# Redesigning a minibinder for N-acetylglucosamine kinase, one mutation at a time

The target is N-acetylglucosamine kinase from Flavobacteriaceae, in a sequence that may be just one domain of the protein.

Target sequence: MILITDSGSTKCDWIALDNDGNQLFKSRTKGMNPAILTLEQLEDRINESSELIASKEKVEKIFFYGAGCGTEKPRLALQNLLENYFQQANEVVVKEDTAAAVYAAVGDRQVLFVF

Starting minibinder: SPLMMAIARLEGERARLIAEIREALREYRRAGGEERERIRRRIRELLDELKAVMIVLEVHKYLAQ

Predicted structure:
């Protein structure tokens, strides 16, 4: 199972894929920003999802994209939390939010007036 | 391969969403009142979809190398 995560400060979307890229489930939790939340709060938010709890030992890879992950200390703390929670994971990647890349892909500065 | 076929599908979805967003932005520039707010909400939804597609696509490309 491959876990893909798209987190803002308010909400966090979790997408589970098989190795062929087929969606197994999608779950939503509260936001997972490690720059403003403690490790205990982050873990509590993961535990709000029954799908994530049921998947604890099935997750082999995690690709986490989120707010607050641009700074090394919160990013590494979140990576460590995910590795300890999903103990079968052999690859955990944590990156900052991709919103800027989305705006660049659209290529129209007027998109900024909508946010 | 299943992974490469998924990449091709996701590239098509990305291109379609970008085209839809650009069209919706053009309509937004010409709209007012309630119509303008409805188009704003639609653009936000399309941007959320595009972000999800781009993340999933990036991961698929990483796994394929």
């Amino acid at each position: 199972m491959i876990l893909i995560t798209d987190s803002g400060s308010t909400k966090c979307d979790w997408i589970a894929l098989d190795n062929d890229g087929n969606q197994l489930f999608k779950s939503r939790t509260k936001g997972m920003n490690p720059a403003i939340l403690t490790l205990e709060q982050l873990e509590d938010r993961i535990n709000e999802s029954s799908e994530l709890i049921a998947s604890k030992e099935k997750v082999e890879k995690i690709f986490f994209y989120g707010a607050g992950c641009g700074t090394e200390k919160p990013r590494l703390a979140l990576q460590n939390l995910l590795e300890n929670y999903f103990q079968q994971a052999n690859e955990v990647v944590v990156k900052e939010d991709t919103a800027a890349a989305v705006y660049a892909a659209v290529g129209d500065r007027q998109v900024l007036f909508v946010f | 391969s299943p992974l490469m076929m998924a990449i091709a599908r996701l590239e098509g979805e990305r291109a379609r969403l970008i085209a839809e967003i650009r069209e919706a932005l053009r309509e937004y520039r010409r709209a007012g009142g309630e119509e303008r707010e409805r188009i704003r909400r639609r653009i936000r939804e399309l941007l959320d979809e595009l972000k999800a597609v781009m993340i999933v696509l990036e991961v698929h490309k990483y796994l394929a190398q």

Every structure and every ranking below was computed by a structure prediction model; nothing here was measured in a laboratory.

## Arg22→His

The first design carried Arg22→His, on the binder's first helix, and it ranked about level with the starting design, which stayed the current lead. Arg22 hydrogen-bonded to the backbone of the target's Val106 and rested against that residue. His22 was modelled doing both. A smaller polar side chain can evidently fill the same role, which may be why the ranking held. The binder's Leu25 lost its contact with the target's Val111, with no visible cost.

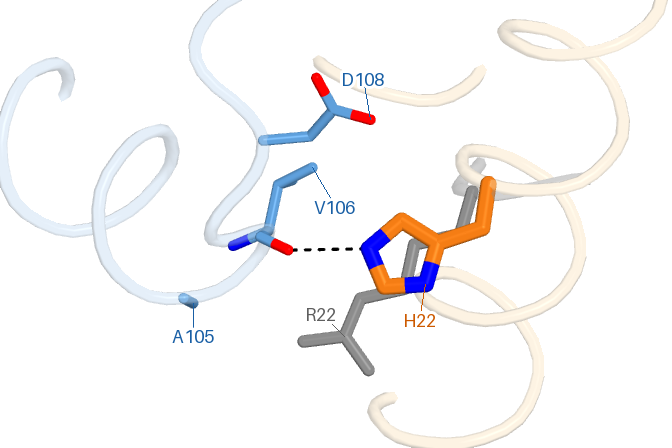
Arg22→His on the binder, shown with the target's Ala105, Val106 and Asp108. Here and below, any dashes link polar atoms that lie close in one sampled model; only those that persist from model to model count as bonds in the text.

## Asp48→Trp

Asp48→Trp, on the second helix, left predicted binding essentially unchanged, so the lead stayed put. Asp48 had no steady contact with the target. Trp48 gained several on paper, lying against the target's Lys11 and Asp13 and hydrogen-bonding to Asp13. One possible reason for the lack of benefit is that a large, mostly nonpolar ring gains little among charged residues.

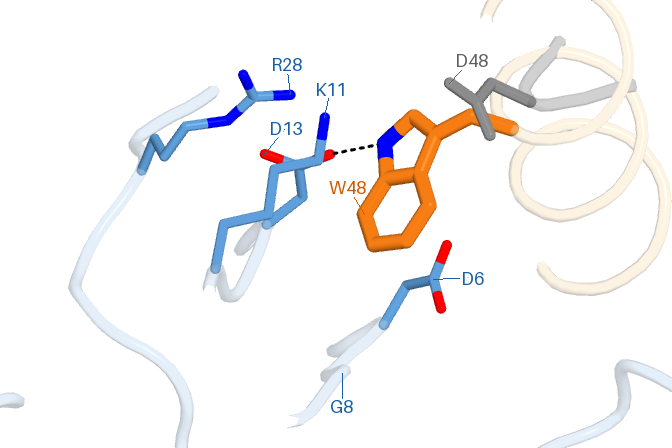
Asp48→Trp on the binder, shown with the target's Asp6, Gly8, Lys11, Asp13 and Arg28.

## Val59→Arg

With Val59→Arg, also on the second helix, the design ranked far worse than the current lead and was dropped. Val59 had sat against the target's Ile4 and Phe63, both hydrophobic. For the Arg59 design, the model gave no binding arrangement reliable enough to interpret, so there are no new contacts to compare. The likely problem is a long, charged side chain placed where the target offers greasy surface.

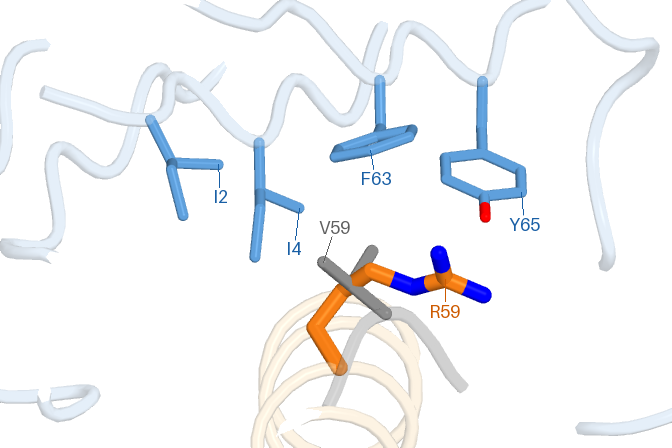
Val59→Arg on the binder, shown with the target's Ile2, Ile4, Phe63 and Tyr65.

## Ile43→Met

Ile43→Met made no real difference to the ranking, and the lead was kept. Both side chains lay against the target's Val114. Isoleucine and methionine are both hydrophobic and similar in bulk, so the swap probably preserved what this position contributes.

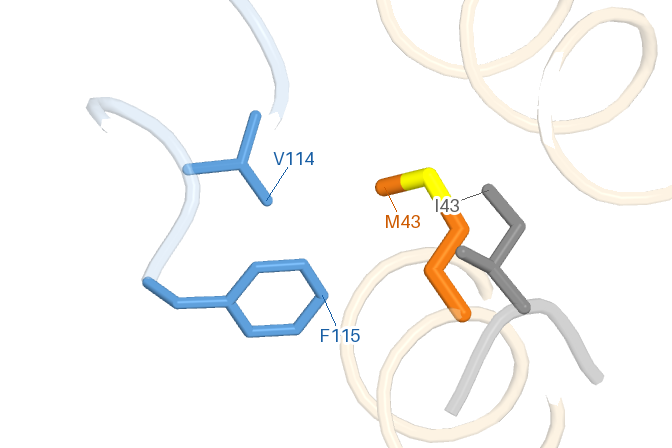
Ile43→Met on the binder, shown with the target's Val114 and Phe115.

## Tyr62→Arg

Tyr62→Arg, near the end of the second helix, came out about even with the current lead and was not carried forward. Tyr62 touched the target's Phe63 and Glu91 and hydrogen-bonded to Glu91. Arg62 kept the contact with Phe63 and formed a salt bridge with Glu91 instead. One polar link to the acidic Glu91 seems to have stood in for another.

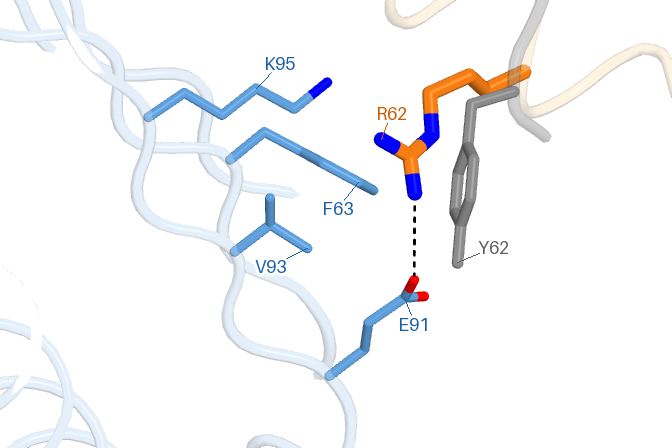
Tyr62→Arg on the binder, shown with the target's Phe63, Glu91, Val93 and Lys95.

## Ala52→Lys

Ala52→Lys ranked better than the current lead and replaced it, so every later design carries Lys52. Ala52, on the second helix, had no steady contact with the target. Lys52 was modelled forming salt bridges with the target's Asp6 and Asp13, and lying against Asp13. A positive charge beside two acidic residues is a plausible source of the gain. The fit was not perfect: the new lysine also came near the target's Arg28, which has the same charge, and the binder's Asp48 now sat close to the same two aspartates. The binder's Ile55 also picked up a contact with the target's Ile4.

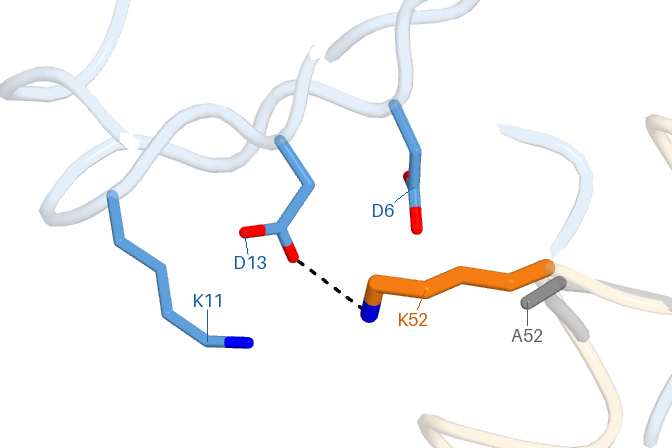
Ala52→Lys on the binder, shown with the target's Asp6, Lys11 and Asp13.

## His60→Thr

His60→Thr, added to the Lys52 design, ranked far better and became the new lead. The contacts do not explain why. His60 had hydrogen-bonded to the backbone of the target's Gly21 and rested against it. Thr60 lost both interactions and made only a glancing approach to the target's Leu17. Whatever the model favored here, it was not a richer set of contacts at this position.

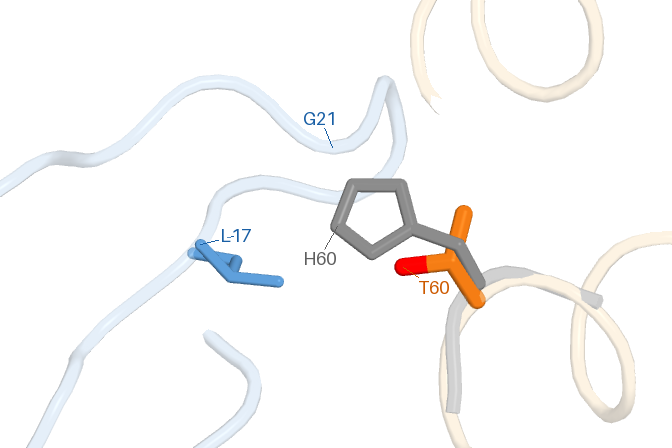
His60→Thr on the binder, shown with the target's Leu17 and Gly21.

## Ile55→Ser

Ile55→Ser was predicted to weaken binding, and the design ranked worse than the lead. Ile55 had touched the target's Ile4, Asp6 and Tyr65. Ser55 kept only Tyr65 from that set, though it gained a hydrogen bond to the target's Thr98. The small polar side chain probably could not replace the hydrophobic contact that was lost. Other contacts shifted too: the binder's Arg40 lost its hydrogen bond to the backbone of the target's Val114, and Leu63 moved off the target's Phe63.

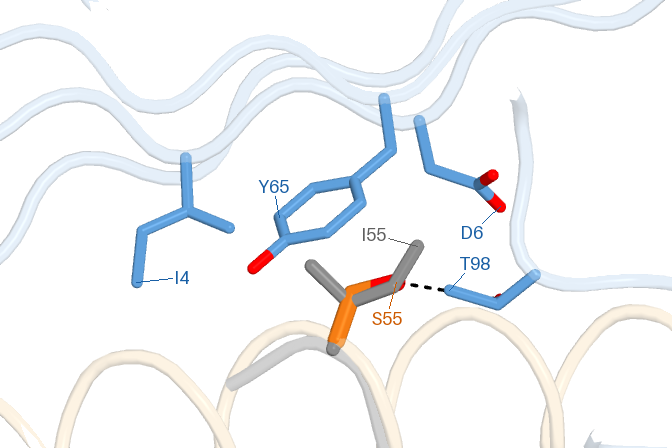
Ile55→Ser on the binder, shown with the target's Ile4, Asp6, Tyr65 and Thr98.

## Arg29→Lys

Arg29→Lys, on the first helix, ranked on a par with the lead, which stayed in place. Arg29 paired with the target's Asp108 in a salt bridge, hydrogen-bonded to Gln110 and lay against it. Lys29 kept the salt bridge and the contact with Gln110 but not the hydrogen bond. Retaining the positive charge opposite Asp108 may be why little changed.

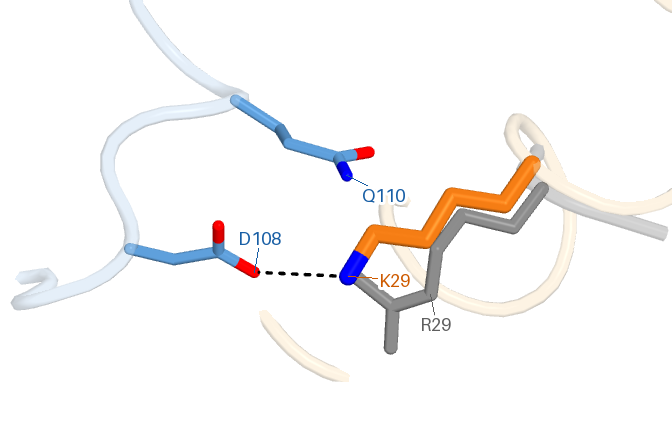
Arg29→Lys on the binder, shown with the target's Asp108 and Gln110.

## Arg14→Lys

Arg14→Lys brought no meaningful change in rank, and the lead was retained. Arg14, on the first helix, only just reached the target's Ala105, and Lys14 had no steady contact at all. With so little interaction to lose, a neutral result is unsurprising.

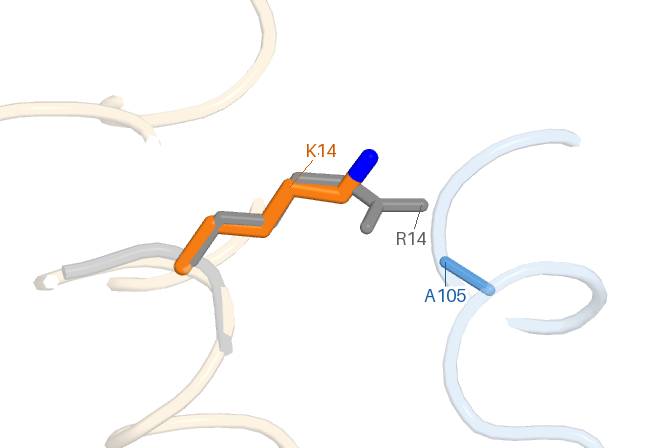
Arg14→Lys on the binder, shown with the target's Ala105.

## Arg44→Lys

Arg44→Lys, on the second helix, was another near tie, so the lead did not change. Both the arginine and the lysine rested against the target's Phe115. Each is a long side chain with a positive charge, and that similarity probably accounts for the result.

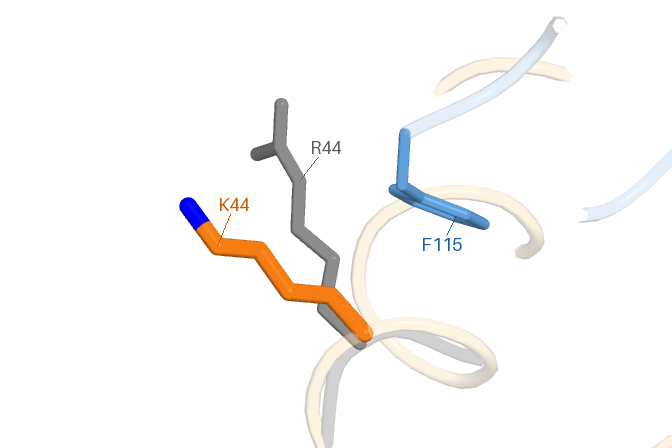
Arg44→Lys on the binder, shown with the target's Phe115.

## Tyr28→Val

Tyr28→Val is expected to leave affinity roughly where it was, and the lead was kept. Tyr28, on the first helix, lay against the target's Val114. The shorter Val28 had no steady contact with the target. Losing the aromatic ring cost nothing noticeable, which suggests that this contact contributed little in the model.

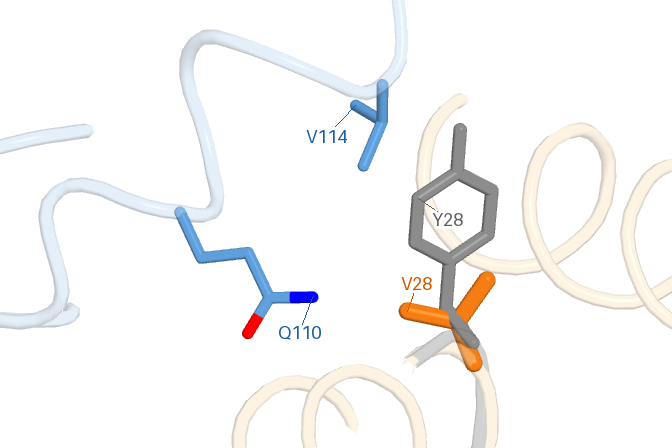
Tyr28→Val on the binder, shown with the target's Gln110 and Val114.

## Arg40→Gln

Arg40→Gln ranked level with the lead and was not adopted. Arg40, on the second helix, hydrogen-bonded to the backbone of the target's Val114 and lay against that residue. Gln40 was modelled doing the same. This suggests that the position needs a polar side chain able to hydrogen-bond, not a positive charge.

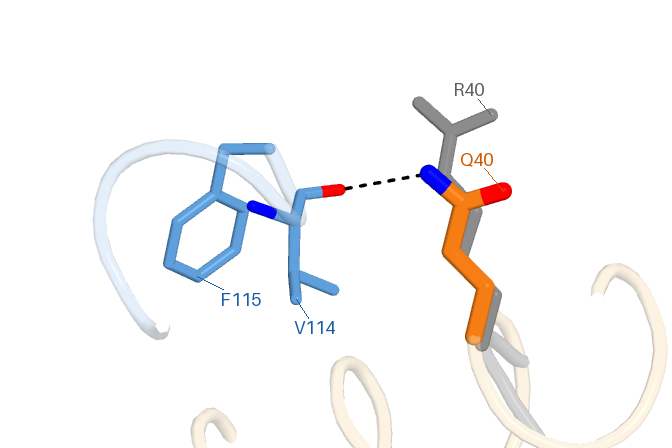
Arg40→Gln on the binder, shown with the target's Val114 and Phe115.

## Glu58→Arg

Glu58→Arg reversed a charge on the second helix, yet predicted binding barely moved and the lead held. Glu58 formed a salt bridge with the target's Lys95, hydrogen-bonded to Tyr65 and lay against that tyrosine. Arg58 kept only the contact with Tyr65. Nearby, the binder's Ile55 gained a contact with the target's Thr98, while Val59 lost its contact with Tyr65. The contacts alone do not say why losing the salt bridge was tolerated.

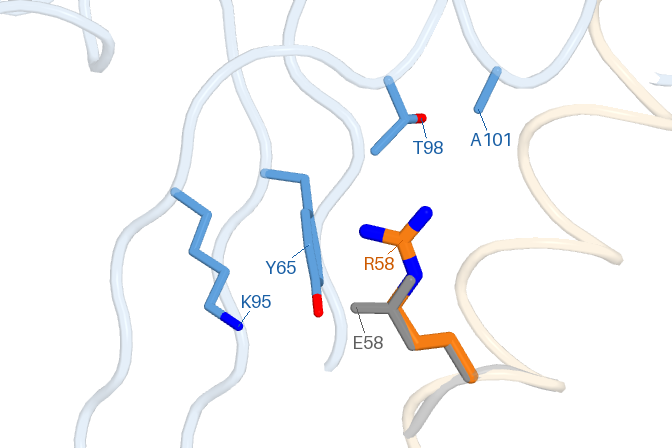
Glu58→Arg on the binder, shown with the target's Tyr65, Lys95, Thr98 and Ala101.

## Ile43→Leu

Ile43→Leu returned to a position already tested with methionine, and again the ranking was about the same as the lead's. In the current lead, Ile43 lay against the target's Phe115; Leu43 lay against Val114 instead. Both neighbors are hydrophobic, so any of the three similar side chains seems to suit this spot.

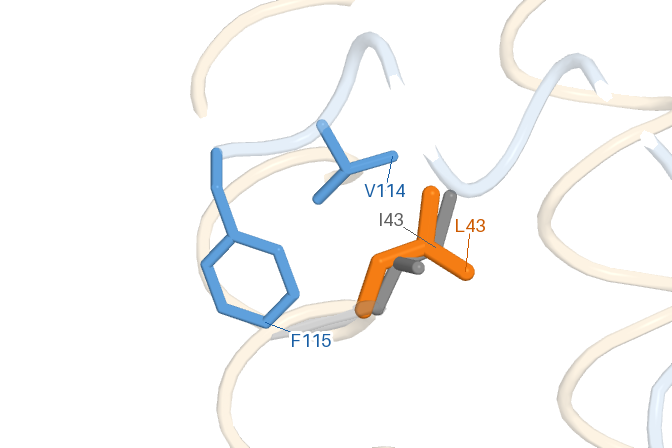
Ile43→Leu on the binder, shown with the target's Val114 and Phe115.

## Leu47→Met

Leu47→Met also ranked about equal to the lead, despite a longer list of contacts. Leu47, on the second helix, touched the target's Tyr103, Val111 and Phe115. Met47 kept all three and added Val102 and Val106. Leucine probably already met the need for a hydrophobic side chain here, leaving the extra reach of methionine little to improve.

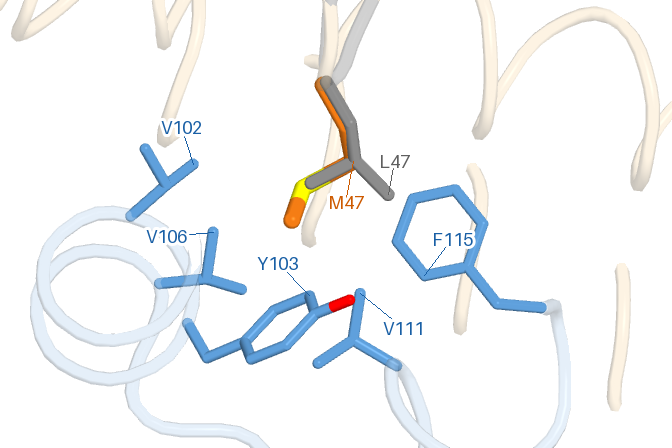
Leu47→Met on the binder, shown with the target's Val102, Tyr103, Val106, Val111 and Phe115.

## Arg22→Ala

Arg22→Ala revisited the first position tested, and its ranking was close to the lead's once more. Arg22 still hydrogen-bonded to the backbone of the target's Val106 and lay against it, whereas Ala22 made no steady contact. Histidine had kept these interactions and alanine removed them, with the same outcome. The hydrogen bond therefore appears to add little to predicted binding.

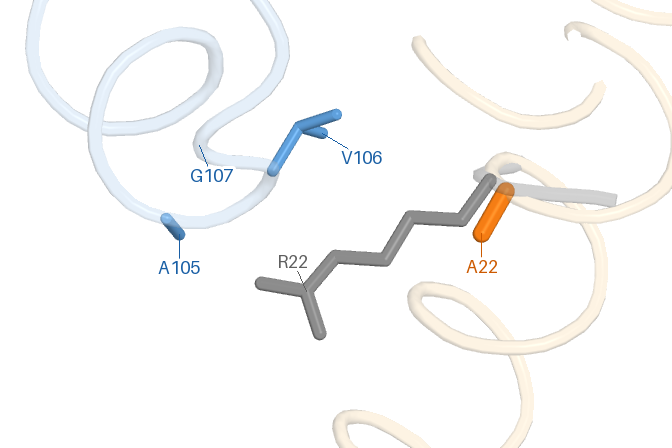
Arg22→Ala on the binder, shown with the target's Ala105, Val106 and Gly107.

## Val59→Ala

Val59→Ala ranked far worse than the lead and was rejected. Val59 touched the target's Ile4, Phe63 and Tyr65. Ala59 still reached Ile4 and Phe63 but lost Tyr65, and the binder's Ile55 gained a contact with Thr98. Alanine is hydrophobic but smaller, so this position probably needs bulk as well as a nonpolar character.

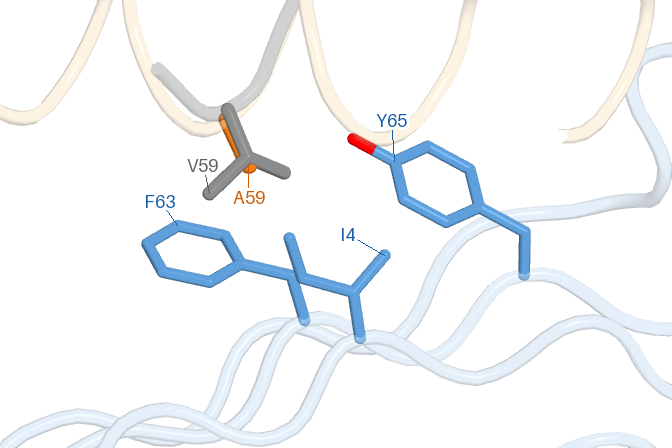
Val59→Ala on the binder, shown with the target's Ile4, Phe63 and Tyr65.

## The final design

The best design overall is the starting minibinder with two mutations, Ala52→Lys and His60→Thr. It ranked far better than the start, and its interface was predicted with confidence. In the final model, Lys52 keeps its salt bridge with the target's Asp13 and also lies against Ile15, though it sits near the like-charged Lys11 and Arg28.

Final minibinder: SPLMMAIARLEGERARLIAEIREALREYRRAGGEERERIRRRIRELLDELKKVMIVLEVTKYLAQ

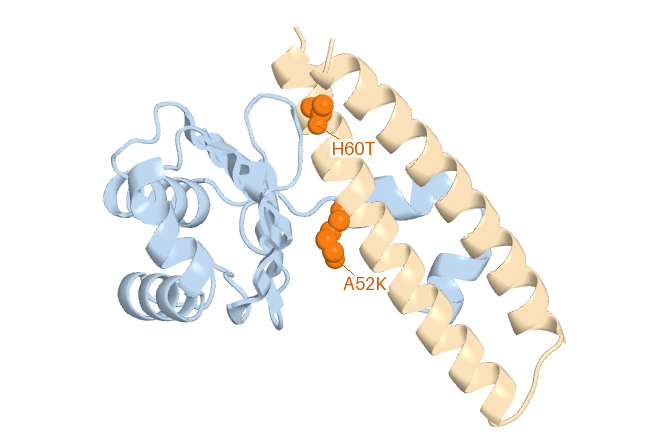
The whole final complex, with the target in pale blue, the binder in pale orange and the side chains that differ from the start as orange spheres.

## What this target wants from a binder

The predictions favor a second helix that sets a hydrophobic face against the target's Ile4, Phe63 and Tyr65. Val59 is the most sensitive position tested: it needs a nonpolar side chain with more bulk than alanine, and a charged one such as arginine should be avoided. Ile55 also needs to stay hydrophobic, since serine was predicted to weaken binding even with a new hydrogen bond.

Beside that face, the target's Asp6 and Asp13 favor a positive charge, and lysine at position 52 supplies it. At position 60, threonine is strongly preferred to histidine, but the contacts give no reason, so that result is best not stretched into a general rule.

Elsewhere the interface looks forgiving. Positions 43 and 47 accepted other hydrophobic side chains of similar size against the target's Val111, Val114 and Phe115. Position 29 accepted either positively charged residue opposite Asp108, position 62 took tyrosine or arginine beside Glu91, and position 40 needed no charge. Positions 22 and 28 gave up their contacts, and position 58 its salt bridge, without a clear penalty.

A longer list of contacts was also a poor guide to rank: Trp48 and Met47 gained contacts without benefit, while Thr60 lost them and ranked far better. The predictions favor protecting the hydrophobic face first, then matching charge where the target's acidic residues cluster.